# Reshaping a nanobody against phosphoribosyl-ATP diphosphatase

The starting design is a 122-residue nanobody set against several helices and a loop of its target, a phosphoribosyl-ATP diphosphatase from Pseudomonadota. However plausible they seem, the structures and binding effects described here are computed, not measured.

Target sequence: MSLAALAETIARRKGADPDKSWTARLLASPEMAAEKFGEEAVEAIIEAVKGDRDRLVSEAADVIYHLLVMCAVNDITLADIERELERRSAQSGLAEKAARDQKSRG

Starting nanobody: QVQLVESGGGMVQPGGSLRLSCAASGFDFRDKEMSWVRRAPGKGPEWVSTISRLWNFKYYADSVKGRFTISRDNAKNTLYLQMNSLKPEDTALYYCARDGDYIFEENDEFHWGQGTQVTVSS

Co-folded model of the target and the binder:
Amino acid sequence: MSLAALAETIARRKGADPDKSWTARLLASPEMAAEKFGEEAVEAIIEAVKGDRDRLVSEAADVIYHLLVMCAVNDITLADIERELERRSAQSGLAEKAARDQKSRG
Amino acid sequence: QVQLVESGGGMVQPGGSLRLSCAASGFDFRDKEMSWVRRAPGKGPEWVSTISRLWNFKYYADSVKGRFTISRDNAKNTLYLQMNSLKPEDTALYYCARDGDYIFEENDEFHWGQGTQVTVSS
Repeated sequence: MSLAALAETIARRKGADPDKSWTARLLASPEMAAEKFGEEAVEAIIEAVKGDRDRLVSEAADVIYHLLVMCAVNDITLADIERELERRSAQSGLAEKAARDQKSRG
Repeated sequence: QVQLVESGGGMVQPGGSLRLSCAASGFDFRDKEMSWVRRAPGKGPEWVSTISRLWNFKYYADSVKGRFTISRDNAKNTLYLQMNSLKPEDTALYYCARDGDYIFEENDEFHWGQGTQVTVSS
């Protein structure tokens, strides 16, 4: 499953019945979504410190999911995050180009 | 194979206390978030409380905050709900619920036990 497909899945779950699903409850509650993300982040840190590779992969997937849930309840999409990352790359490319232009003059 | 067996319900006067238990089997209890859900007479399910897998984060519906305490004993595969300051509106069939399978599945609805009746009346 791609990150884009995961983001679409989260968007679909926003309409689910929060009395029948914990995930739907999180999507309806910004405070709970933020707390759940914090919990998953701590669990991932613990597995990284232990050096348990398989558990860390599992917890990393949970972290990514809950990060996107927390963003979604605040009306932030994966596309918004991707645009910010692209913006930073464009600035870095301009700095690199400027450095090359200075060198070729010397 | 998933089995959730609730117990500890009963009749109690307003202001009283009860402790519900849920014995879980057929899955790795430690890897699942667990919840209590209740169904009052003539009403649909109402989420009550959820406890996380490892960090023991606890979440409550506004109607029960400060009165109910969820807990779990992973060594005994048992979920608990301590209910204090009970009110007539807490009268319901209380279900132990396991969260749905995996974050990535379309249907992440609760898996239910059979329930234990709580009746709060004078």

Numbering is sequential along each chain, rather than by an antibody scheme. Residues belong to the nanobody unless identified as the target's.

CDR2 lies along an acidic surface, where R53 forms salt bridges with target E40, E43, E59 and D62. Target W22 is surrounded by E33, W47, T50, Y59, D99 and F110. CDR3 also reaches target R13, the target loop at K20 and S21, and the target helix bearing A61 and Y65.

## E33→I/R53→V

What happens with E33→I in CDR1 and R53→V in CDR2?

Prediction: Predicted binding is reduced relative to the start. Originally, E33 hydrogen-bonds to target W22 and pairs with target K36, while R53 engages the acidic cluster. The variant cannot be placed reliably, plausibly because hydrocarbon side chains cannot replace those polar bonds.

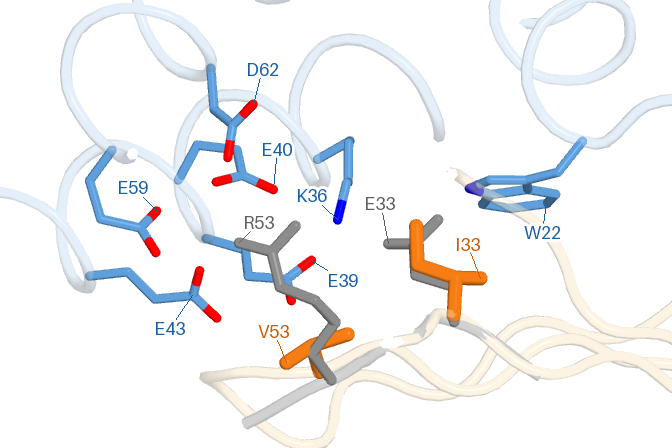
E33→I/R53→V laid onto the earlier pose near target W22, K36, E40 and E43, with old side chains gray, new ones orange and target residues blue. Here and below, any dashes link polar atoms that lie close in one sampled model; the text goes by what most predictions agree on, which may be fewer bonds.

## Y59→G

How does Y59→G in CDR2 fare?

Prediction: Predicted affinity falls. The tyrosine rests against target W22, M32 and E35, and no dependable pose emerges with glycine. Losing the ring probably removes useful packing, and glycine may also loosen the backbone.

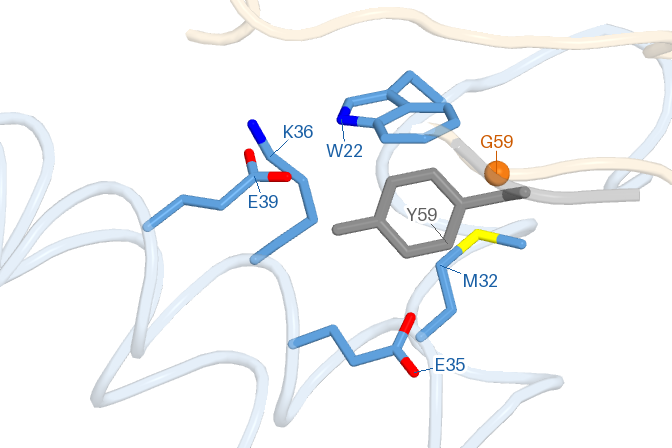
Y59→G beside target W22, M32 and E35.

## E33→H/T50→L/Y59→N

What follows from E33→H in CDR1 with T50→L/Y59→N in CDR2?

Prediction: The combination is predicted to be harmful. All the original side chains touch target W22, so its surroundings may be disrupted. The new contacts are uncertain, and no substitution can be blamed alone.

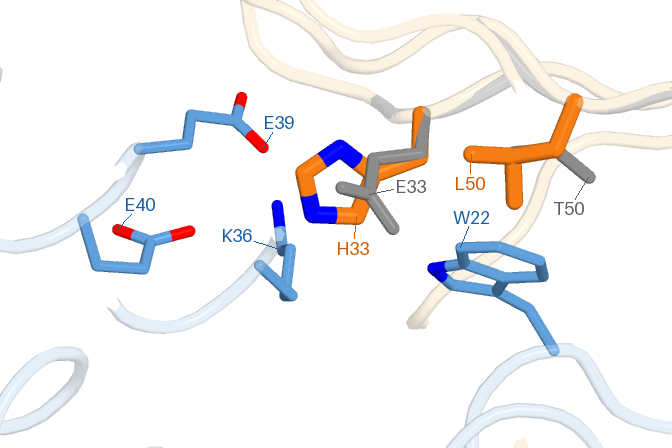
E33→H/T50→L laid onto the earlier pose near target W22 and K36.

## S52→A/Y59→H/F110→M

What do S52→A/Y59→H in CDR2 and F110→M in CDR3 do together?

Prediction: They bring a predicted loss. Alanine cannot keep the hydrogen bond from S52 to target E39, and the other substitutions replace rings lying against target W22. Any of these could explain why the variant finds no clear placement.

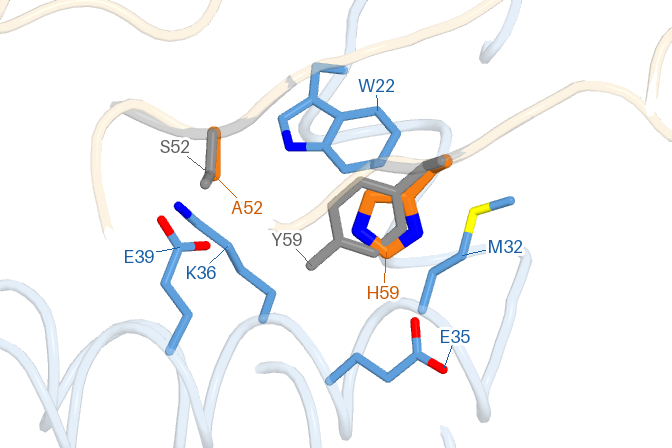
S52→A/Y59→H laid onto the earlier pose near target W22, E35 and E39.

## E33→D/Y59→E/Y102→F

How does E33→D/Y59→E/Y102→F, one substitution in each CDR, compare with the running best?

Prediction: Predicted binding is reduced, and the pose is uncertain. Aspartate shortens the reach toward target K36, while glutamate at 59 could repel target E35. Y102 only grazes target R13 at this stage, so its part is unclear.

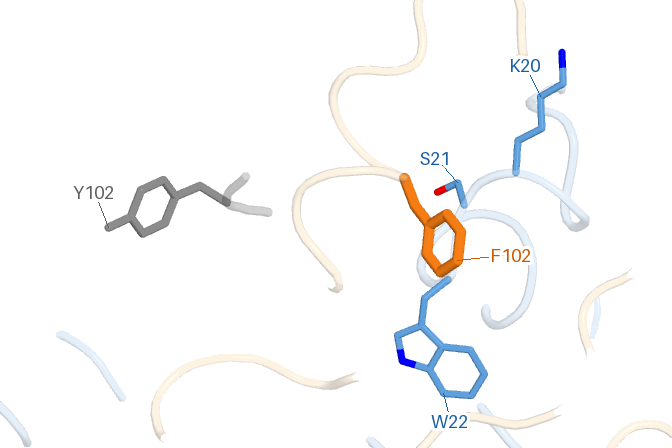
Y102→F laid onto the earlier pose near target K20, S21 and W22.

## E105→D

What is the effect of E105→D in CDR3?

Prediction: Predicted affinity falls. E105 has a backbone hydrogen bond with target R13, whereas the variant has no trustworthy pose. The contacts do not explain why so conservative a change matters.

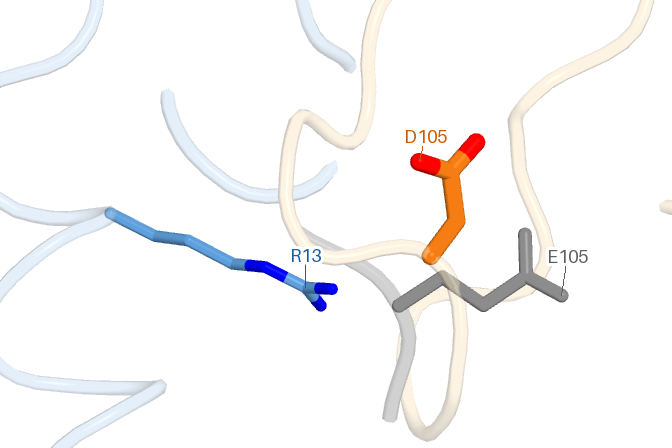
E105→D beside target R13.

## S52→R/F104→D

What comes of pairing S52→R in CDR2 with F104→D in CDR3?

Prediction: The pair is predicted to be harmful. S52 hydrogen-bonds to target E39 and F104 leans on target A61, but their replacements cannot be located with confidence. Arginine may be too bulky, or aspartate unwelcome near an acidic surface. The start remains the running best.

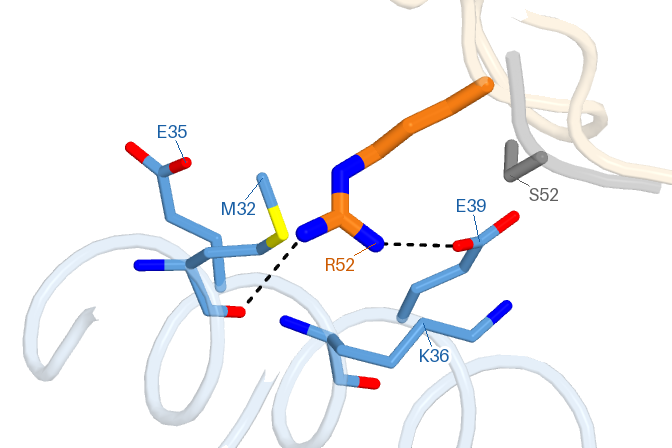
S52→R among target M32, E35, K36 and E39.

## F104→S

What is the effect of F104→S in CDR3?

Prediction: Predicted binding is greatly improved, and this variant becomes the running best. Serine gives up the contact with target A61 and makes no lasting one of its own, while F110 gains packing against target D19. These contacts hardly explain so large a change, though removing the ring may let CDR3 settle better.

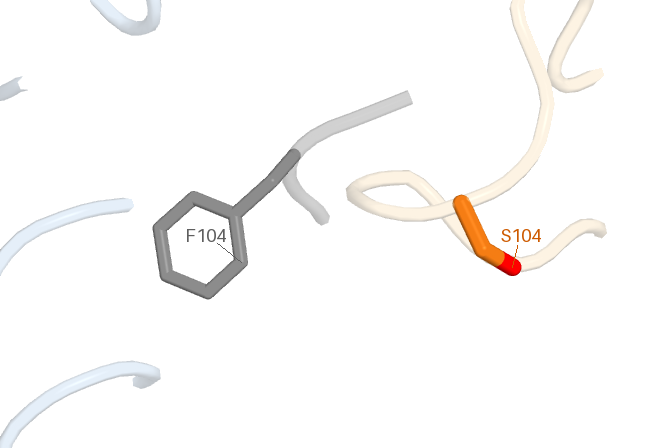
F104→S, with the old nanobody laid onto the new pose and no target residue near enough to draw.

## D108→E

How does D108→E in CDR3 fare?

Prediction: Predicted binding is essentially unchanged, and D108 stays. Glutamate keeps the packing against target R13 and the hydrogen bond to target S21, but loses the salt bridge to that arginine and the bond to target T23. Meanwhile, E105 trades its backbone bond with target R13 for a salt bridge with target R12, which may compensate.

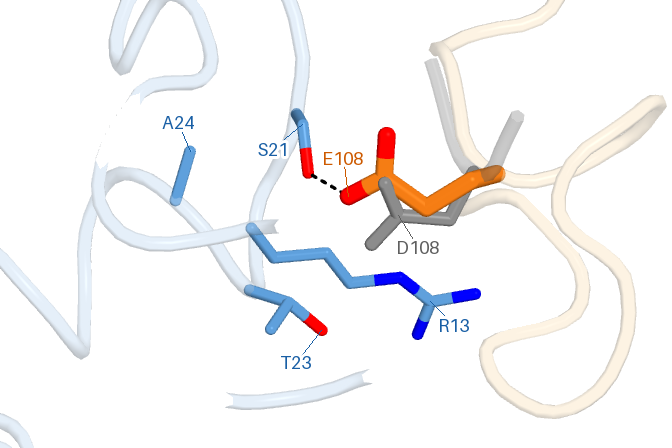
D108→E beside target R13, S21 and T23.

## E109→Y/F110→S

What happens when neighbors in CDR3 change through E109→Y/F110→S?

Prediction: Predicted affinity falls sharply. In the running best, E109 touches target K20, and F110 lies along target D19 through W22, bonding backbone to backbone with target K20. The variant has no convincing pose. Serine is probably too small to cover this stretch, although the tyrosine may contribute too.

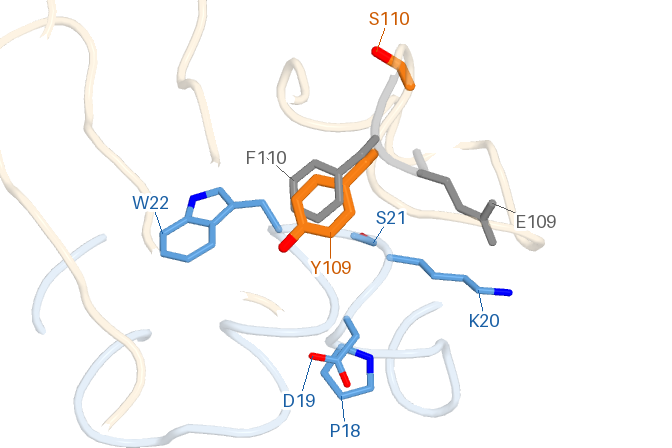
E109→Y/F110→S laid onto the earlier pose along target P18 through W22.

## E33→R/Y59→N/D108→T

What results from E33→R/Y59→N/D108→T, spread across the three CDRs?

Prediction: The result is a large predicted loss, with no reliable placement. Arginine reverses the charge facing target K36, asparagine removes the ring against target W22 and E35, and threonine cannot form a salt bridge with target R13. Each is a plausible cause.

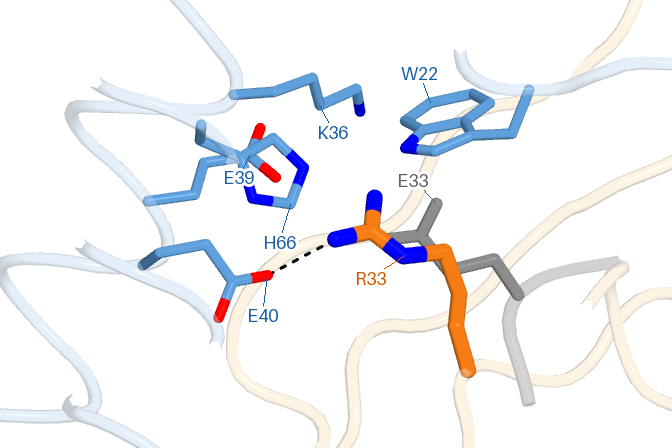
E33→R near target W22, K36, E39 and E40.

## S52→T/L54→F

What do S52→T/L54→F in CDR2 do together?

Prediction: Predicted affinity rises, and both substitutions join the running best. Threonine preserves the hydrogen bond to target E39. Where leucine touches only target E43, phenylalanine also covers target E39, E40 and E59. That broader packing may outweigh the loss of the hydrogen bond from E33 to target W22, though neither substitution is tested alone.

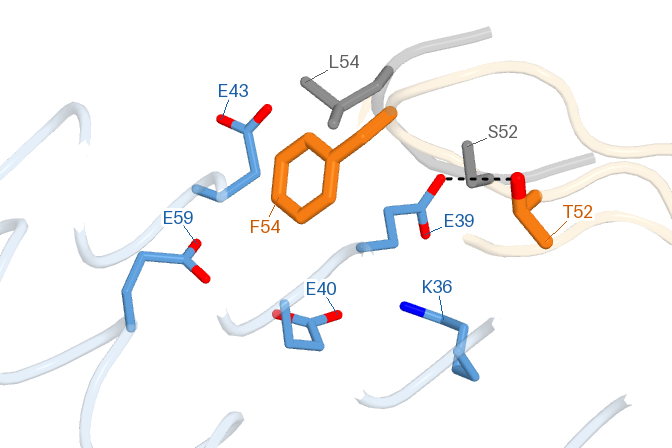
S52→T/L54→F beside target E39, E40, E43 and E59.

## R53→H/F110→Y

How does R53→H in CDR2 fare alongside F110→Y in CDR3?

Prediction: Predicted binding is greatly reduced. Histidine touches and hydrogen-bonds to target E43, but the salt bridges to target E40, E59 and D62 vanish. Tyrosine keeps the contacts of F110 except that with target D19. This points toward the shorter, mostly neutral histidine as the larger problem, without proving it.

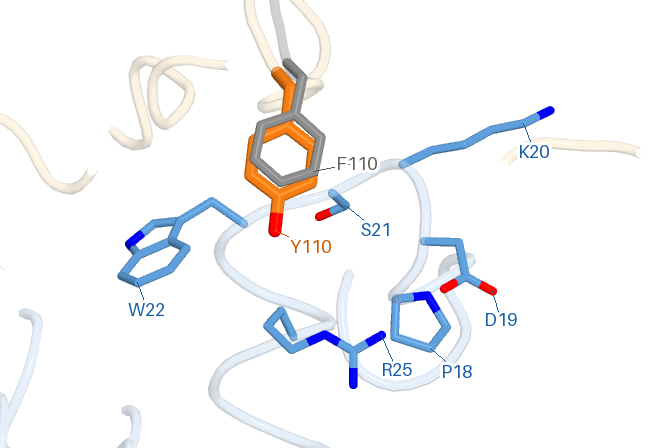
F110→Y beside target D19, K20, S21 and W22.

## T52→S/F54→L/W55→F

What follows from T52→S/F54→L/W55→F, all in CDR2?

Prediction: The set is predicted to be very harmful. Serine still bonds to target E39, but leucine shrinks the footprint of position 54 back to target E43. F55 stays against target E39 and V42 while losing the hydrogen bonds of W55 with target E39 and E43. Thinner packing and lost bonds may both matter.

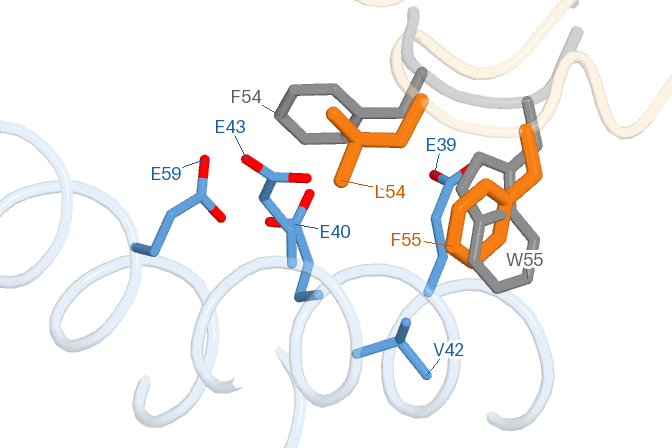
F54→L/W55→F near target E39, V42, E43 and E59.

## D31→R/W55→L/I103→F

How does D31→R/W55→L/I103→F, one substitution in each CDR, compare with the running best?

Prediction: This is a predicted gain, and all three are carried forward. By now I103 only brushes target M1 and A61, whereas F103 nestles against target L6, A61 and Y65, a hydrophobic patch suited to a ring. L55 keeps the packing and backbone bond with target E39 but lets go of target V42 and E43, which gain contacts with F54 and R53, respectively.

D31 has no stable partner, and R31 sits near the like charge of target R55. The new ring is therefore an appealing explanation, but its contribution is not isolated.

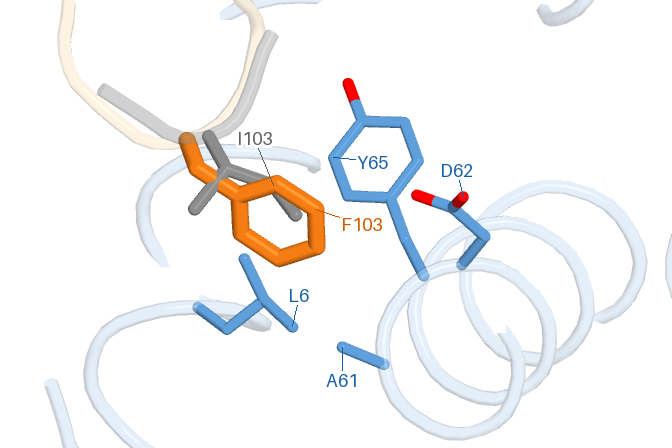
I103→F among target L6, A61, D62 and Y65.

## R53→S/F54→V/F110→L

What comes of R53→S/F54→V in CDR2 with F110→L in CDR3?

Prediction: Predicted affinity falls steeply, and the pose is unresolved. Serine cannot supply the salt bridges of R53. The other substitutions remove the ring lying on target E39, V42, E43 and I46 and the ring along target D19 through W22, so several anchors probably weaken at once.

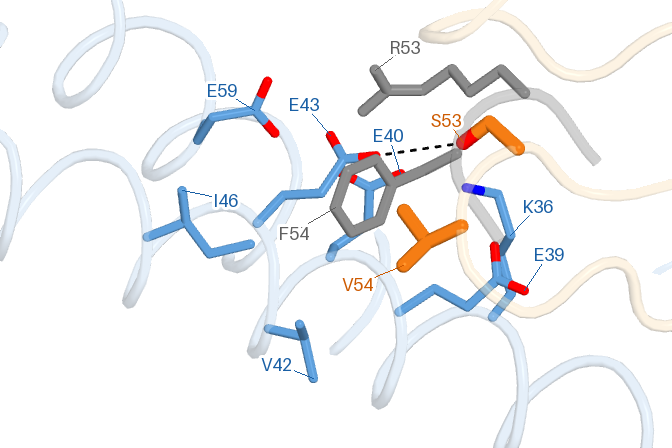
R53→S/F54→V near target E40, V42, E43, I46 and E59.

## E109→D

What is the effect of E109→D in CDR3?

Prediction: It is predicted to be harmless, but the running best keeps E109. Glutamate rests on target K20, while aspartate only skims target K20 and S21. Elsewhere, E106 gains a backbone hydrogen bond with target R13 and Y102 loses its bond to target D62, changes that may offset each other.

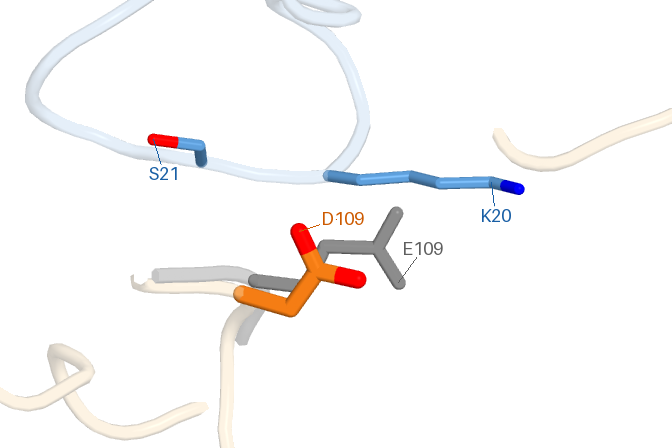
E109→D beside target K20 and S21.

## F54→K/Y102→F

What happens with F54→K in CDR2 and Y102→F in CDR3?

Prediction: Predicted binding is reduced. Lysine gains a salt bridge with target E59, but approaches positive target R55 and gives up packing against target E39, V42 and I46. F102 still lies against target Y65 and H66 and adds target W22, yet lacks the hydroxyl to bond with target D62. Either trade could be responsible.

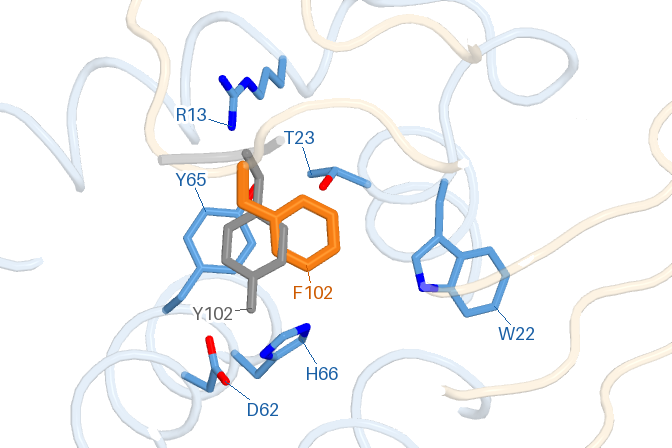
Y102→F among target R13, W22, D62, Y65 and H66.

## The resulting design

The overall best carries D31→R/S52→T/L54→F/W55→L/I103→F/F104→S. Its predicted binding is greatly improved over the start, with moderate confidence in the modelled interface.

Final nanobody: QVQLVESGGGMVQPGGSLRLSCAASGFDFRRKEMSWVRRAPGKGPEWVSTITRFLNFKYYADSVKGRFTISRDNAKNTLYLQMNSLKPEDTALYYCARDGDYFSEENDEFHWGQGTQVTVSS

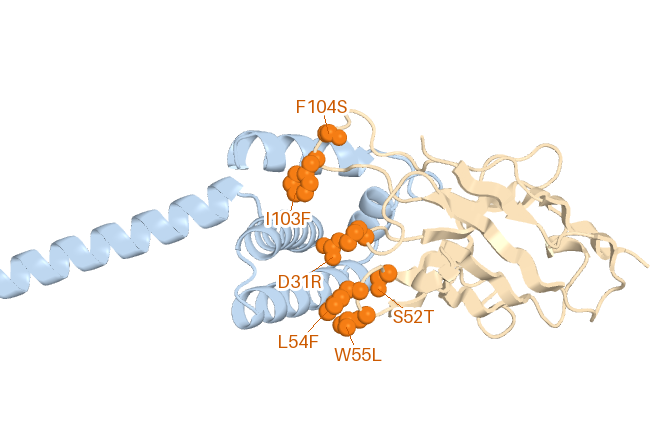
The whole final complex, with the target pale blue, the nanobody pale orange and side chains that differ from the start as orange spheres.

## What this target wants from a binder

At the target's acidic surface, the predictions favor a long, positive arginine at nanobody position 53, flanked by a small hydroxyl side chain at 52 and an aromatic ring at 54. Around target W22 and the adjoining loop, they favor the rings of Y59 and F110. Acidic residues at 33 and 108 suit target K36 and R13, respectively. Near target Y65, the preferred arrangement is tyrosine at 102 and phenylalanine at 103, followed by serine in place of a bulky ring at 104.

Swapping one acid for the other appears tolerable at 108 and 109, but not at 105 in the starting design. The predictions argue against removing the charge at 53, reversing it at 33, or stripping the rings from 54, 59 and 110. Single substitutions support the advice for 59 and 104, while most of the other side-chain preferences are inferred from combined changes and are less certain.